A nanobody against a PatA-like N-terminal domain

The site on this target, a PatA-like N-terminal domain-containing protein from Deferribacter, poses a problem of mixed chemistry. Hydrophobic side chains on strands, helices and loops lie among arginines, lysines and exposed backbone, so a binder must cover nonpolar surface without stranding polar groups. All structures here are computed, and whether a substitution strengthens, weakens or preserves binding is likewise calculated, not measured.

Target sequence: MVRKVEHYWKSRSYIYLLRDGEKILNATGNVISRIGDIAVRKGYITENQLRKALEIQQKAPFIRLGEILVEQGFINERQLEEIINEQIKEALQLIDNWEYCNYEEKIL

Starting nanobody: DVQLVESGGGLVQPGGSLRLSCAASGRSVSDYLMGWFRQAPGKAREFVVAISSDGRTYDAVSLEGRFTISRDNAKNTVYLQINSLRPEDTAVYYCASLPDVLALFDDYSSDLAYWGQGTLVTVSS

Here is the predicted structure of the unmutated complex.
């Protein structure tokens, strides 16, 4: 299986997808919801818990926010998977709505 | 494809210092986010320190600045300098490499990082 990062952009909006073969593992971008915001919206964590997790991440930036949320016990692995899948769905819907966008990829 | 080989672990006395090395092949250490983690027996793997491709360094605040990462591009090697060693620093120390593009994602560094096999540091009580 080949892992790659796909970069989609249009004007100043961008989305990145992380793939392992045909499977999309993750999504990010300046036009999709971040996992902290989704976690609060779903009621899995409070704003205060998100702030604490972000403070921890600031001091250990090699560690991802999702990992911090699980390690702190604020969410479990199943909830994290649901949040990531929501990010992926949102990203795919936005890319589809663009009809045309620029594309490049980087093989990992 | 990418290999990371740690070395320099061993038995040291409290208050001592130790320098660990991570020799990389298959990629240039100057082009990637490089980091050190550690895992004590029965505990989760813990972030220690990292250096980005642009040279910015990051360290775990709880370690009180006793851990310093550096990079030697000519030898394609990163180092971990550990000072003022304490018994609680006893752990297997792992080198990790992550393409900088993966830092854009909220939750995908640990599964997609390349890891070395680790080197054991034991601090006598």
């Amino acid at each position: 299986m080949v892992r790659k990062v796909e970069h989609y952009w249009k004007s100043r909006s961008y989305i990145y997808l992380l793939r392992d073969g045909e499977k999309i593992l993750n999504a990010t971008g300046n036009v999709i919801s971040r996992i902290g915001d989704i976690a609060v919206r779903k009621g899995y964590i409070t704003e205060n818990q998100l702030r604490k997790a972000l403070e921890i991440q600031q001091k250990a930036p090699f560690i991802r926010l999702g990992e911090i949320l699980v390690e702190q016990g604020f969410i479990n692995e199943r909830q994290l998977e649901e949040i990531i899948n929501e990010q992926i769905k949102e990203a795919l819907q936005l890319i589809d709505n663009w009809e045309y966008c620029n594309y490049e990829e980087k093989i990992l | 494809d990418v290999q990371l080989v740690e070395s320099g672990g061993g038995l040291v006395q409290p208050g001592g210092s130790l320098r660990l090395s991570c020799a990389a092949s298959g990629r240039s250490v100057s082009d990637y986010l490089m980091g050190w983690f550690r895992q004590a027996p029965g505990k989760a793997r813990e972030f220690v320190v990292a250096i980005s491709s642009d040279g910015r360094t990051y360290d775990a605040v709880s370690l009180e600045g006793r851990f310093t990462i550096s990079r030697d591009n000519a030898k394609n090697t990163v180092y971990l300098q550990i000072n003022s060693l304490r018994p609680e620093d006893t752990a297997v120390y792992y080198c990790a490499s992550l393409p900088d593009v993966l830092a854009l994602f909220d939750d995908y560094s640990s599964d997609l990082a390349y890891w070395g096999q680790g080197t054991l540091v034991t601090v006598s009580s």

Numbering runs sequentially along each chain, not by an antibody scheme. Initially, the nanobody's CDR3 loop lies across the target's strands and reaches its helices, while residues from the framework and all three CDRs gather around target P61 and F62. Each step alters the parent, meaning the best design so far. Residues are the binder's unless assigned to the target.

Step 1. Introducing F105N and D111N, both in CDR3, is predicted to lower binding. The parent's F105 covers target V5, Y16, L17, L18, N26, A27 and T28, and the backbone of D111 hydrogen-bonds to target R3. The variant cannot be placed reliably. Asparagine is probably too small and polar to replace the ring, though either substitution could contribute.

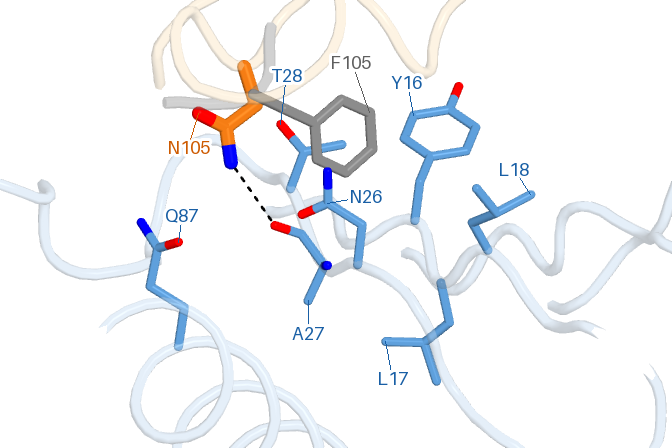
F105N near target Y16, L18, N26 and T28, with the old side chain gray, the new one orange and target residues blue. In every panel, a dashed line is a polar contact in that particular model; the text follows the consensus of the predictions, so the two can differ.

Step 2. With V101I and D107Y in CDR3, predicted affinity increases. I101 keeps valine's contact with target V5 and adds Y16. Y107 gives up aspartate's hydrogen bond to the target E67 backbone but packs against the target's helical G66, E67, L80 and I84, and its backbone bonds to target N26. Broader nonpolar coverage plausibly explains the gain, and both substitutions enter the parent.

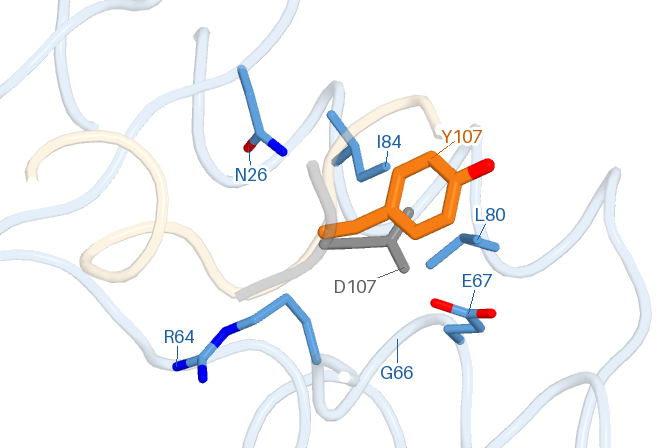
D107Y beside target N26, E67, L80 and I84.

Step 3. Predicted binding after A103S and L104G in CDR3 is reduced. In the parent, these positions make backbone hydrogen bonds to target R64 and T28 respectively, and L104 rests on target Y16. No dependable pose remains. Glycine removes the packing side chain and may loosen the loop.

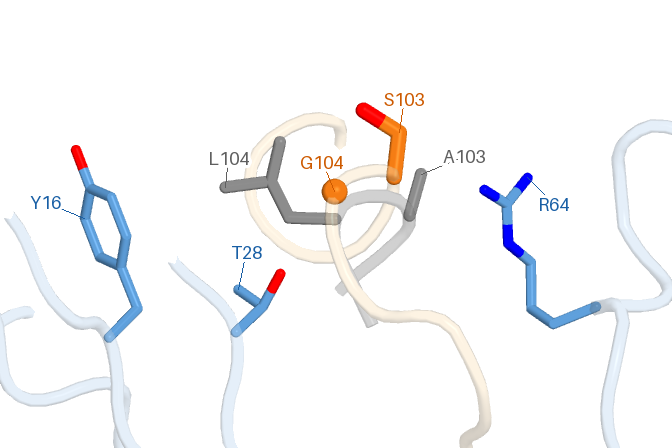
L104G and A103S near target Y16, T28 and R64.

Step 4. Set against the parent, the CDR3 variant D106L with D111Y is computed to bind far more weakly. D106 hydrogen-bonds to target Q87 and the I35 backbone, while D111 now forms a salt bridge with target R3. Removing both carboxylates leaves no credible complex, perhaps because leucine cannot accept those hydrogen bonds and tyrosine lacks the charge.

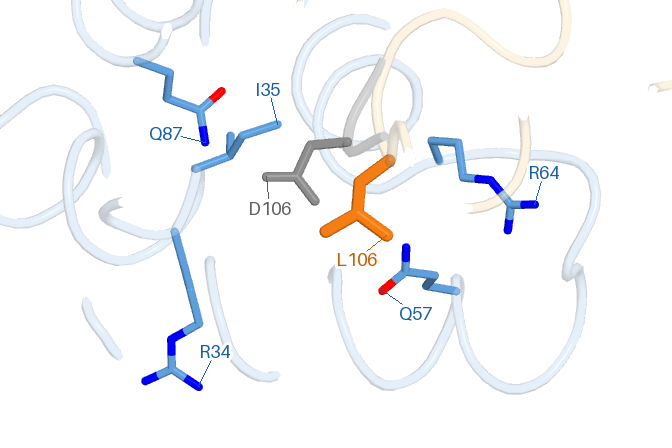
D106L among target R34, I35 and Q87.

Step 5. Consider D100W and F105E in CDR3, which greatly harm predicted binding. D100 has no persistent target contact to lose, whereas glutamate at 105 would put a charge on the largely nonpolar strand surface. That is the likelier reason the pose becomes uncertain, although the tryptophan is not tested alone.

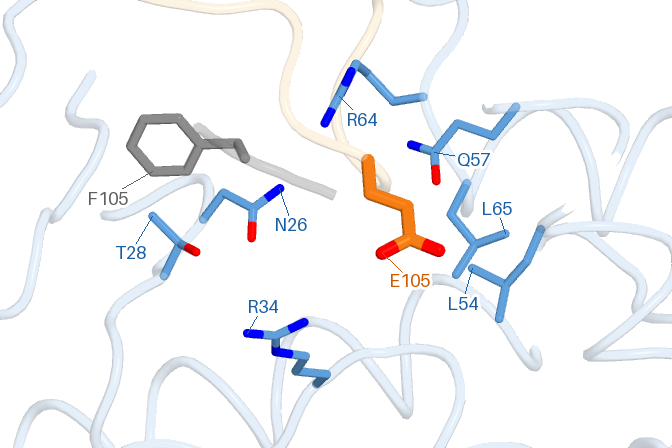
F105E laid onto the parent's pose, near target N26, T28 and R64.

Step 6. Introducing Y58W in CDR2 and S97M in CDR3 is expected to leave binding about the same. Tryptophan lies against target P61 as tyrosine does, and methionine, like serine, only grazes target F62. The larger side chains find no new partners, and neither is retained.

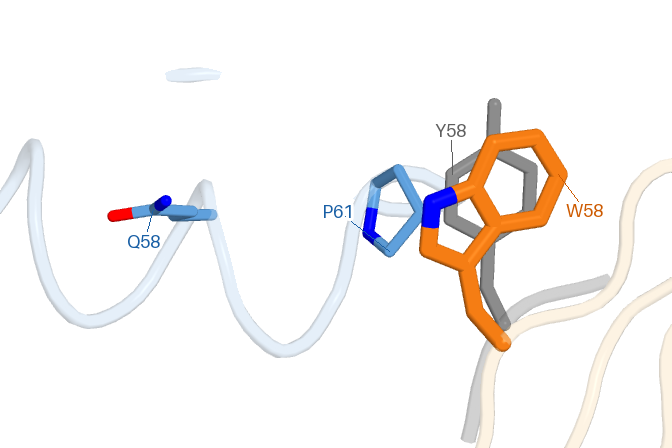
Y58W beside target Q58 and P61.

Step 7. With Y58H in CDR2 and I101P in CDR3, predicted affinity falls sharply. The parent's contacts, Y58 with target P61 and I101 with target V5 and Y16, give way to an unresolved pose. Histidine offers a smaller ring and proline restricts the backbone, so either may be responsible.

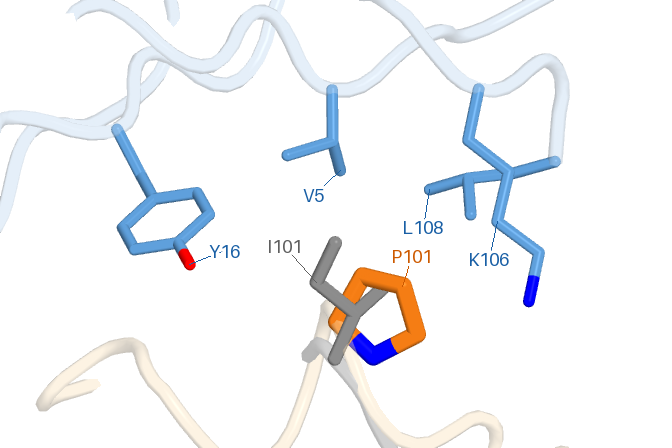
I101P near target V5, Y16 and L108.

Step 8. Predicted binding after P99D and A103R in CDR3 is improved. D99 keeps proline's contact with target L108 and adds a salt bridge to target K106. R103 preserves the backbone bond to target R64, although it brings two positive charges close together, and I101 loses target Y16. The salt bridge may outweigh these costs. Both substitutions are carried forward.

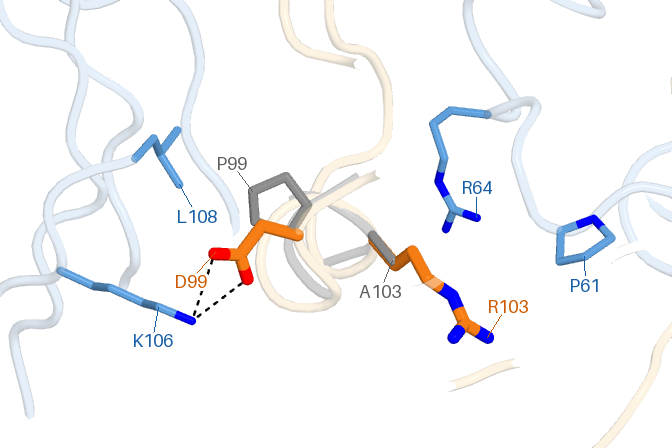
P99D and A103R with target R64, K106 and L108.

Step 9. The variant with D59N in CDR2 and L104F in CDR3 proves inferior to the parent in modelled binding. Position 59 only brushes target K59 in either form. F104 keeps the backbone bond to target T28 but loses target Y16, which I101 regains, and L112 leaves target L18. The ring may fit this spot less well than leucine.

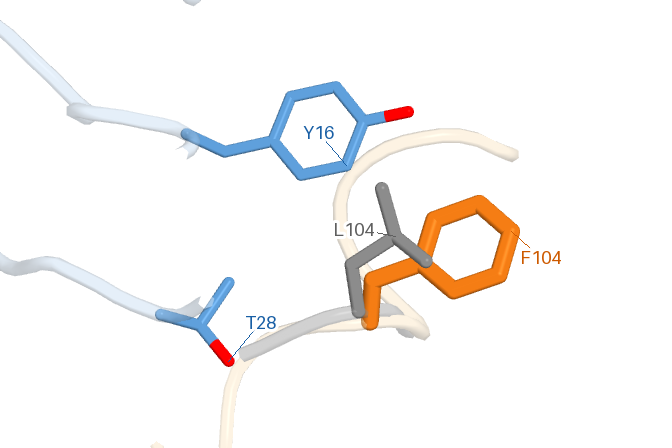
L104F beside target Y16 and T28.

Step 10. Take L104N and F105S, which severely weaken predicted binding. These CDR3 neighbors together cover the target's strands around Y16 and T28. With two small polar residues in their place, no convincing pose emerges, presumably because so much hydrophobic contact is removed.

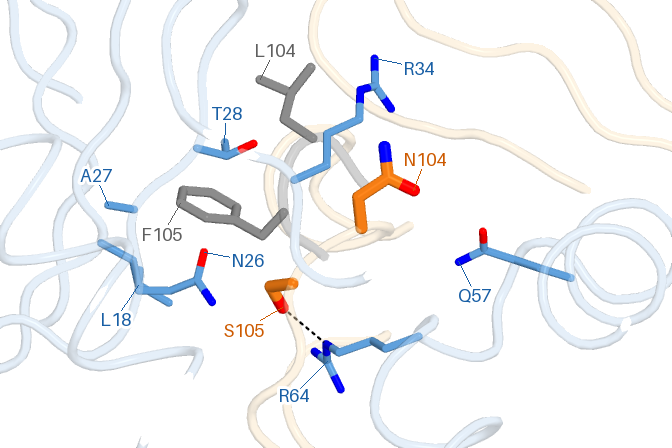
F105S and L104N near target L18, N26, A27 and T28.

Step 11. Introducing Y58F in CDR2 and F105D in CDR3 is predicted to lower binding greatly, and the complex is again poorly defined. Y58F keeps a ring of the kind that meets target P61, whereas F105D trades extensive strand packing for a carboxylate. The latter seems the main cause, in keeping with the other polar replacements at 105.

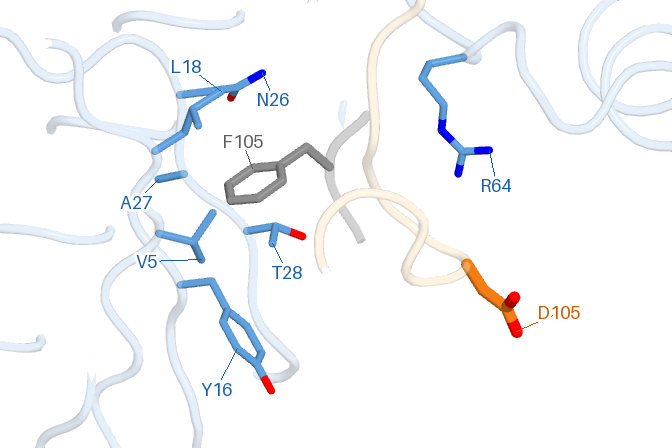
F105D laid onto the parent's pose, near target V5, Y16, L18 and T28.

Step 12. With L33V in CDR1 and Y107L in CDR3, expected affinity drops steeply and no trustworthy pose is found. Valine shortens a side chain that reaches target F62, and leucine lacks the flat ring that spans target G66, E67, L80 and I84. Hydrophobicity without matching shape may be insufficient at one or both positions.

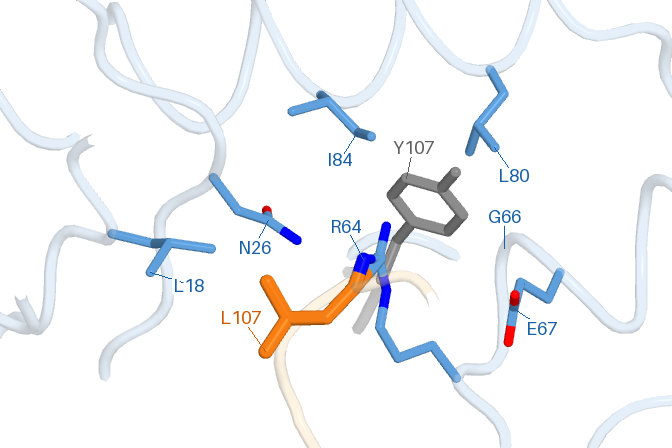
Y107L near target E67, L80 and I84.

Step 13. Predicted binding after L33Y in CDR1 and S97K in CDR3 is reduced. Y33 still meets target F62, but K97 loses serine's marginal contact with it, and L112 slips off target L18. These modest differences do not clearly explain the decline.

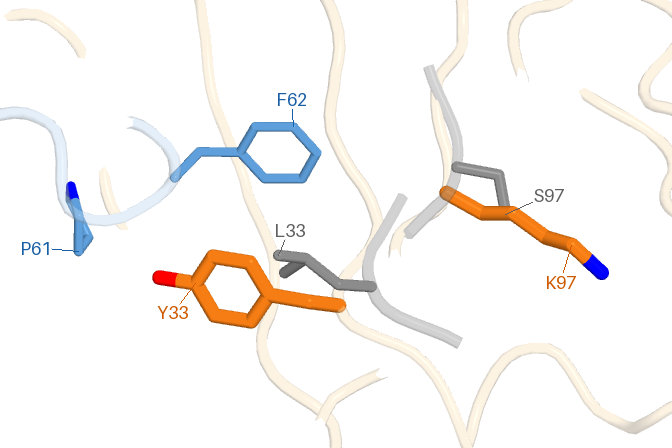
L33Y and S97K near target P61 and F62.

Step 14. Against the parent, the variant with Y58W in CDR2 and D99L in CDR3 is computed to be far superior. W58 keeps target P61 and adds a hydrogen bond to the target Q58 backbone. L99 replaces the salt bridge with packing on target K106, while retaining L108. In CDR1, D31 takes over the pairing with target K106 and R27 bonds to the target I107 backbone. R103 now packs on target R64, although F47, A50 and V61 lose contacts around target K59 to F62. Since Y58W made little apparent difference in step 6, leucine or the combination probably drives the gain. Both are kept.

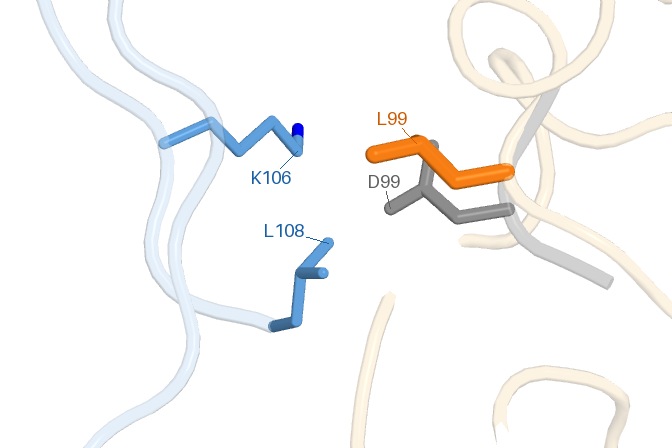
D99L beside target K106 and L108.

Step 15. Consider L98Y and A113L in CDR3, which hurt predicted binding. Y98 keeps leucine's contact with target F62 and adds hydrogen bonds to target R64 and the P61 backbone. L113 reaches target F62, which alanine does not, and F47 also meets it. The added contacts do not explain the outcome, though crowding is possible.

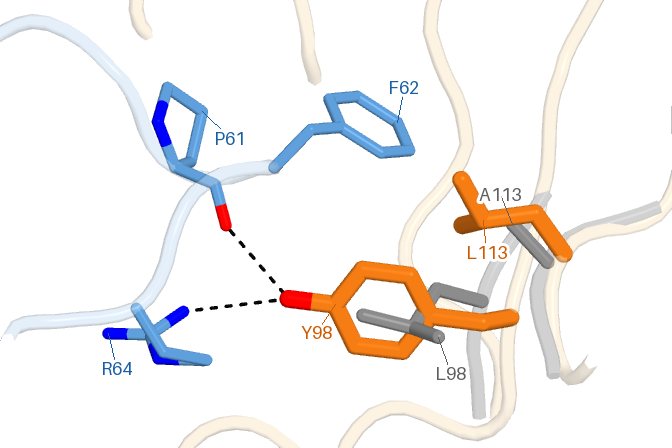
L98Y and A113L around target P61, F62 and R64.

Step 16. Introducing the reversions W58Y in CDR2 and Y107D in CDR3 is expected to lower binding. Y58 keeps target P61 but loses the bond to target Q58. D107 retains the backbone bond to target N26 while surrendering packing on target E67, L80 and I84, and Y108 loses its bond to the target F62 backbone. The result supports the larger rings without separating their contributions.

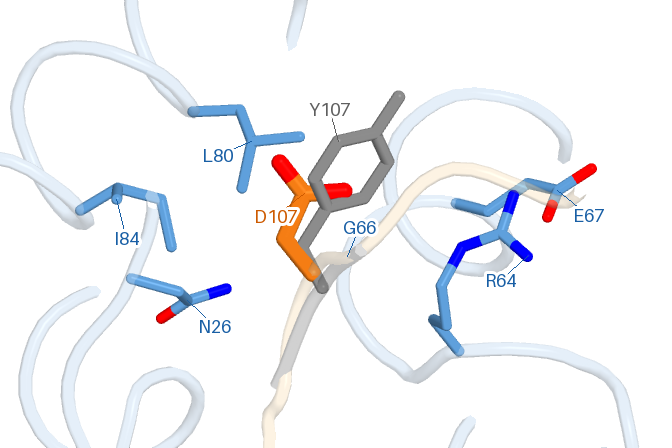
Y107D near target N26, E67, L80 and I84.

Step 17. With L98Y and L99D in CDR3, predicted affinity decreases greatly. Y98 stays on target F62, and D99 regains its salt bridge to target K106, but D31 loses its own and R27 releases target I107. The loss exceeds that of step 15, which shares L98Y, suggesting that aspartate at 99 competes with CDR1 for the lysine.

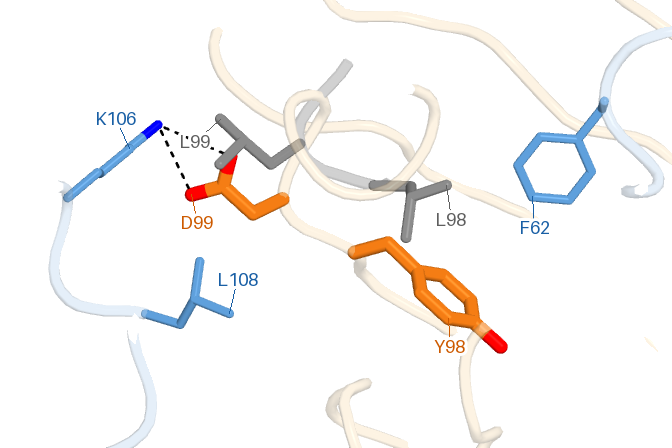
L99D and L98Y near target F62, K106 and L108.

The best design is that of step 14. It carries Y58W, P99L, V101I, A103R and D107Y, has a confidently modelled interface, and is predicted to bind far better than the starting nanobody.

Final nanobody: DVQLVESGGGLVQPGGSLRLSCAASGRSVSDYLMGWFRQAPGKAREFVVAISSDGRTWDAVSLEGRFTISRDNAKNTVYLQINSLRPEDTAVYYCASLLDILRLFDYYSSDLAYWGQGTLVTVSS

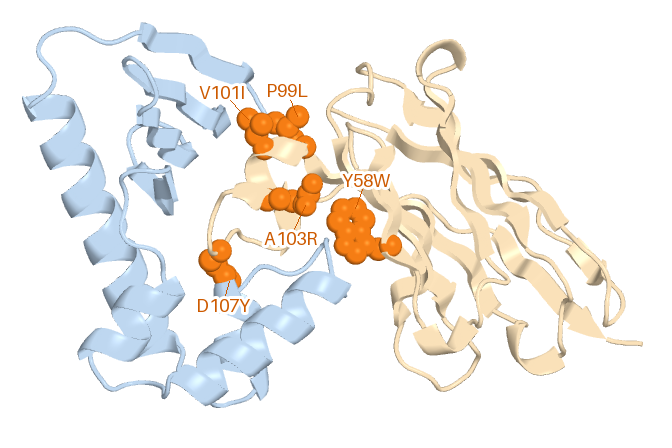
The final complex, with the target pale blue, the binder pale orange and side chains that differ from the start as orange spheres.

The predictions favor a CDR3 that covers the target's strands with hydrophobic I101, L104 and F105, and its helical L80 and I84 with the ring of Y107. They favor carboxylates at 106 and 111, opposite target R34 and R3, and leucine at 99, which lets D31 pair with target K106. Around target P61 and F62, the preferred set is tryptophan at 58 and leucines at 33 and 98. Because substitutions come in pairs, individual preferences remain inferences. The models argue against polar or charged residues at 105, glycine or asparagine at 104, proline at 101, and added bulk around target F62, even where it brings more contacts.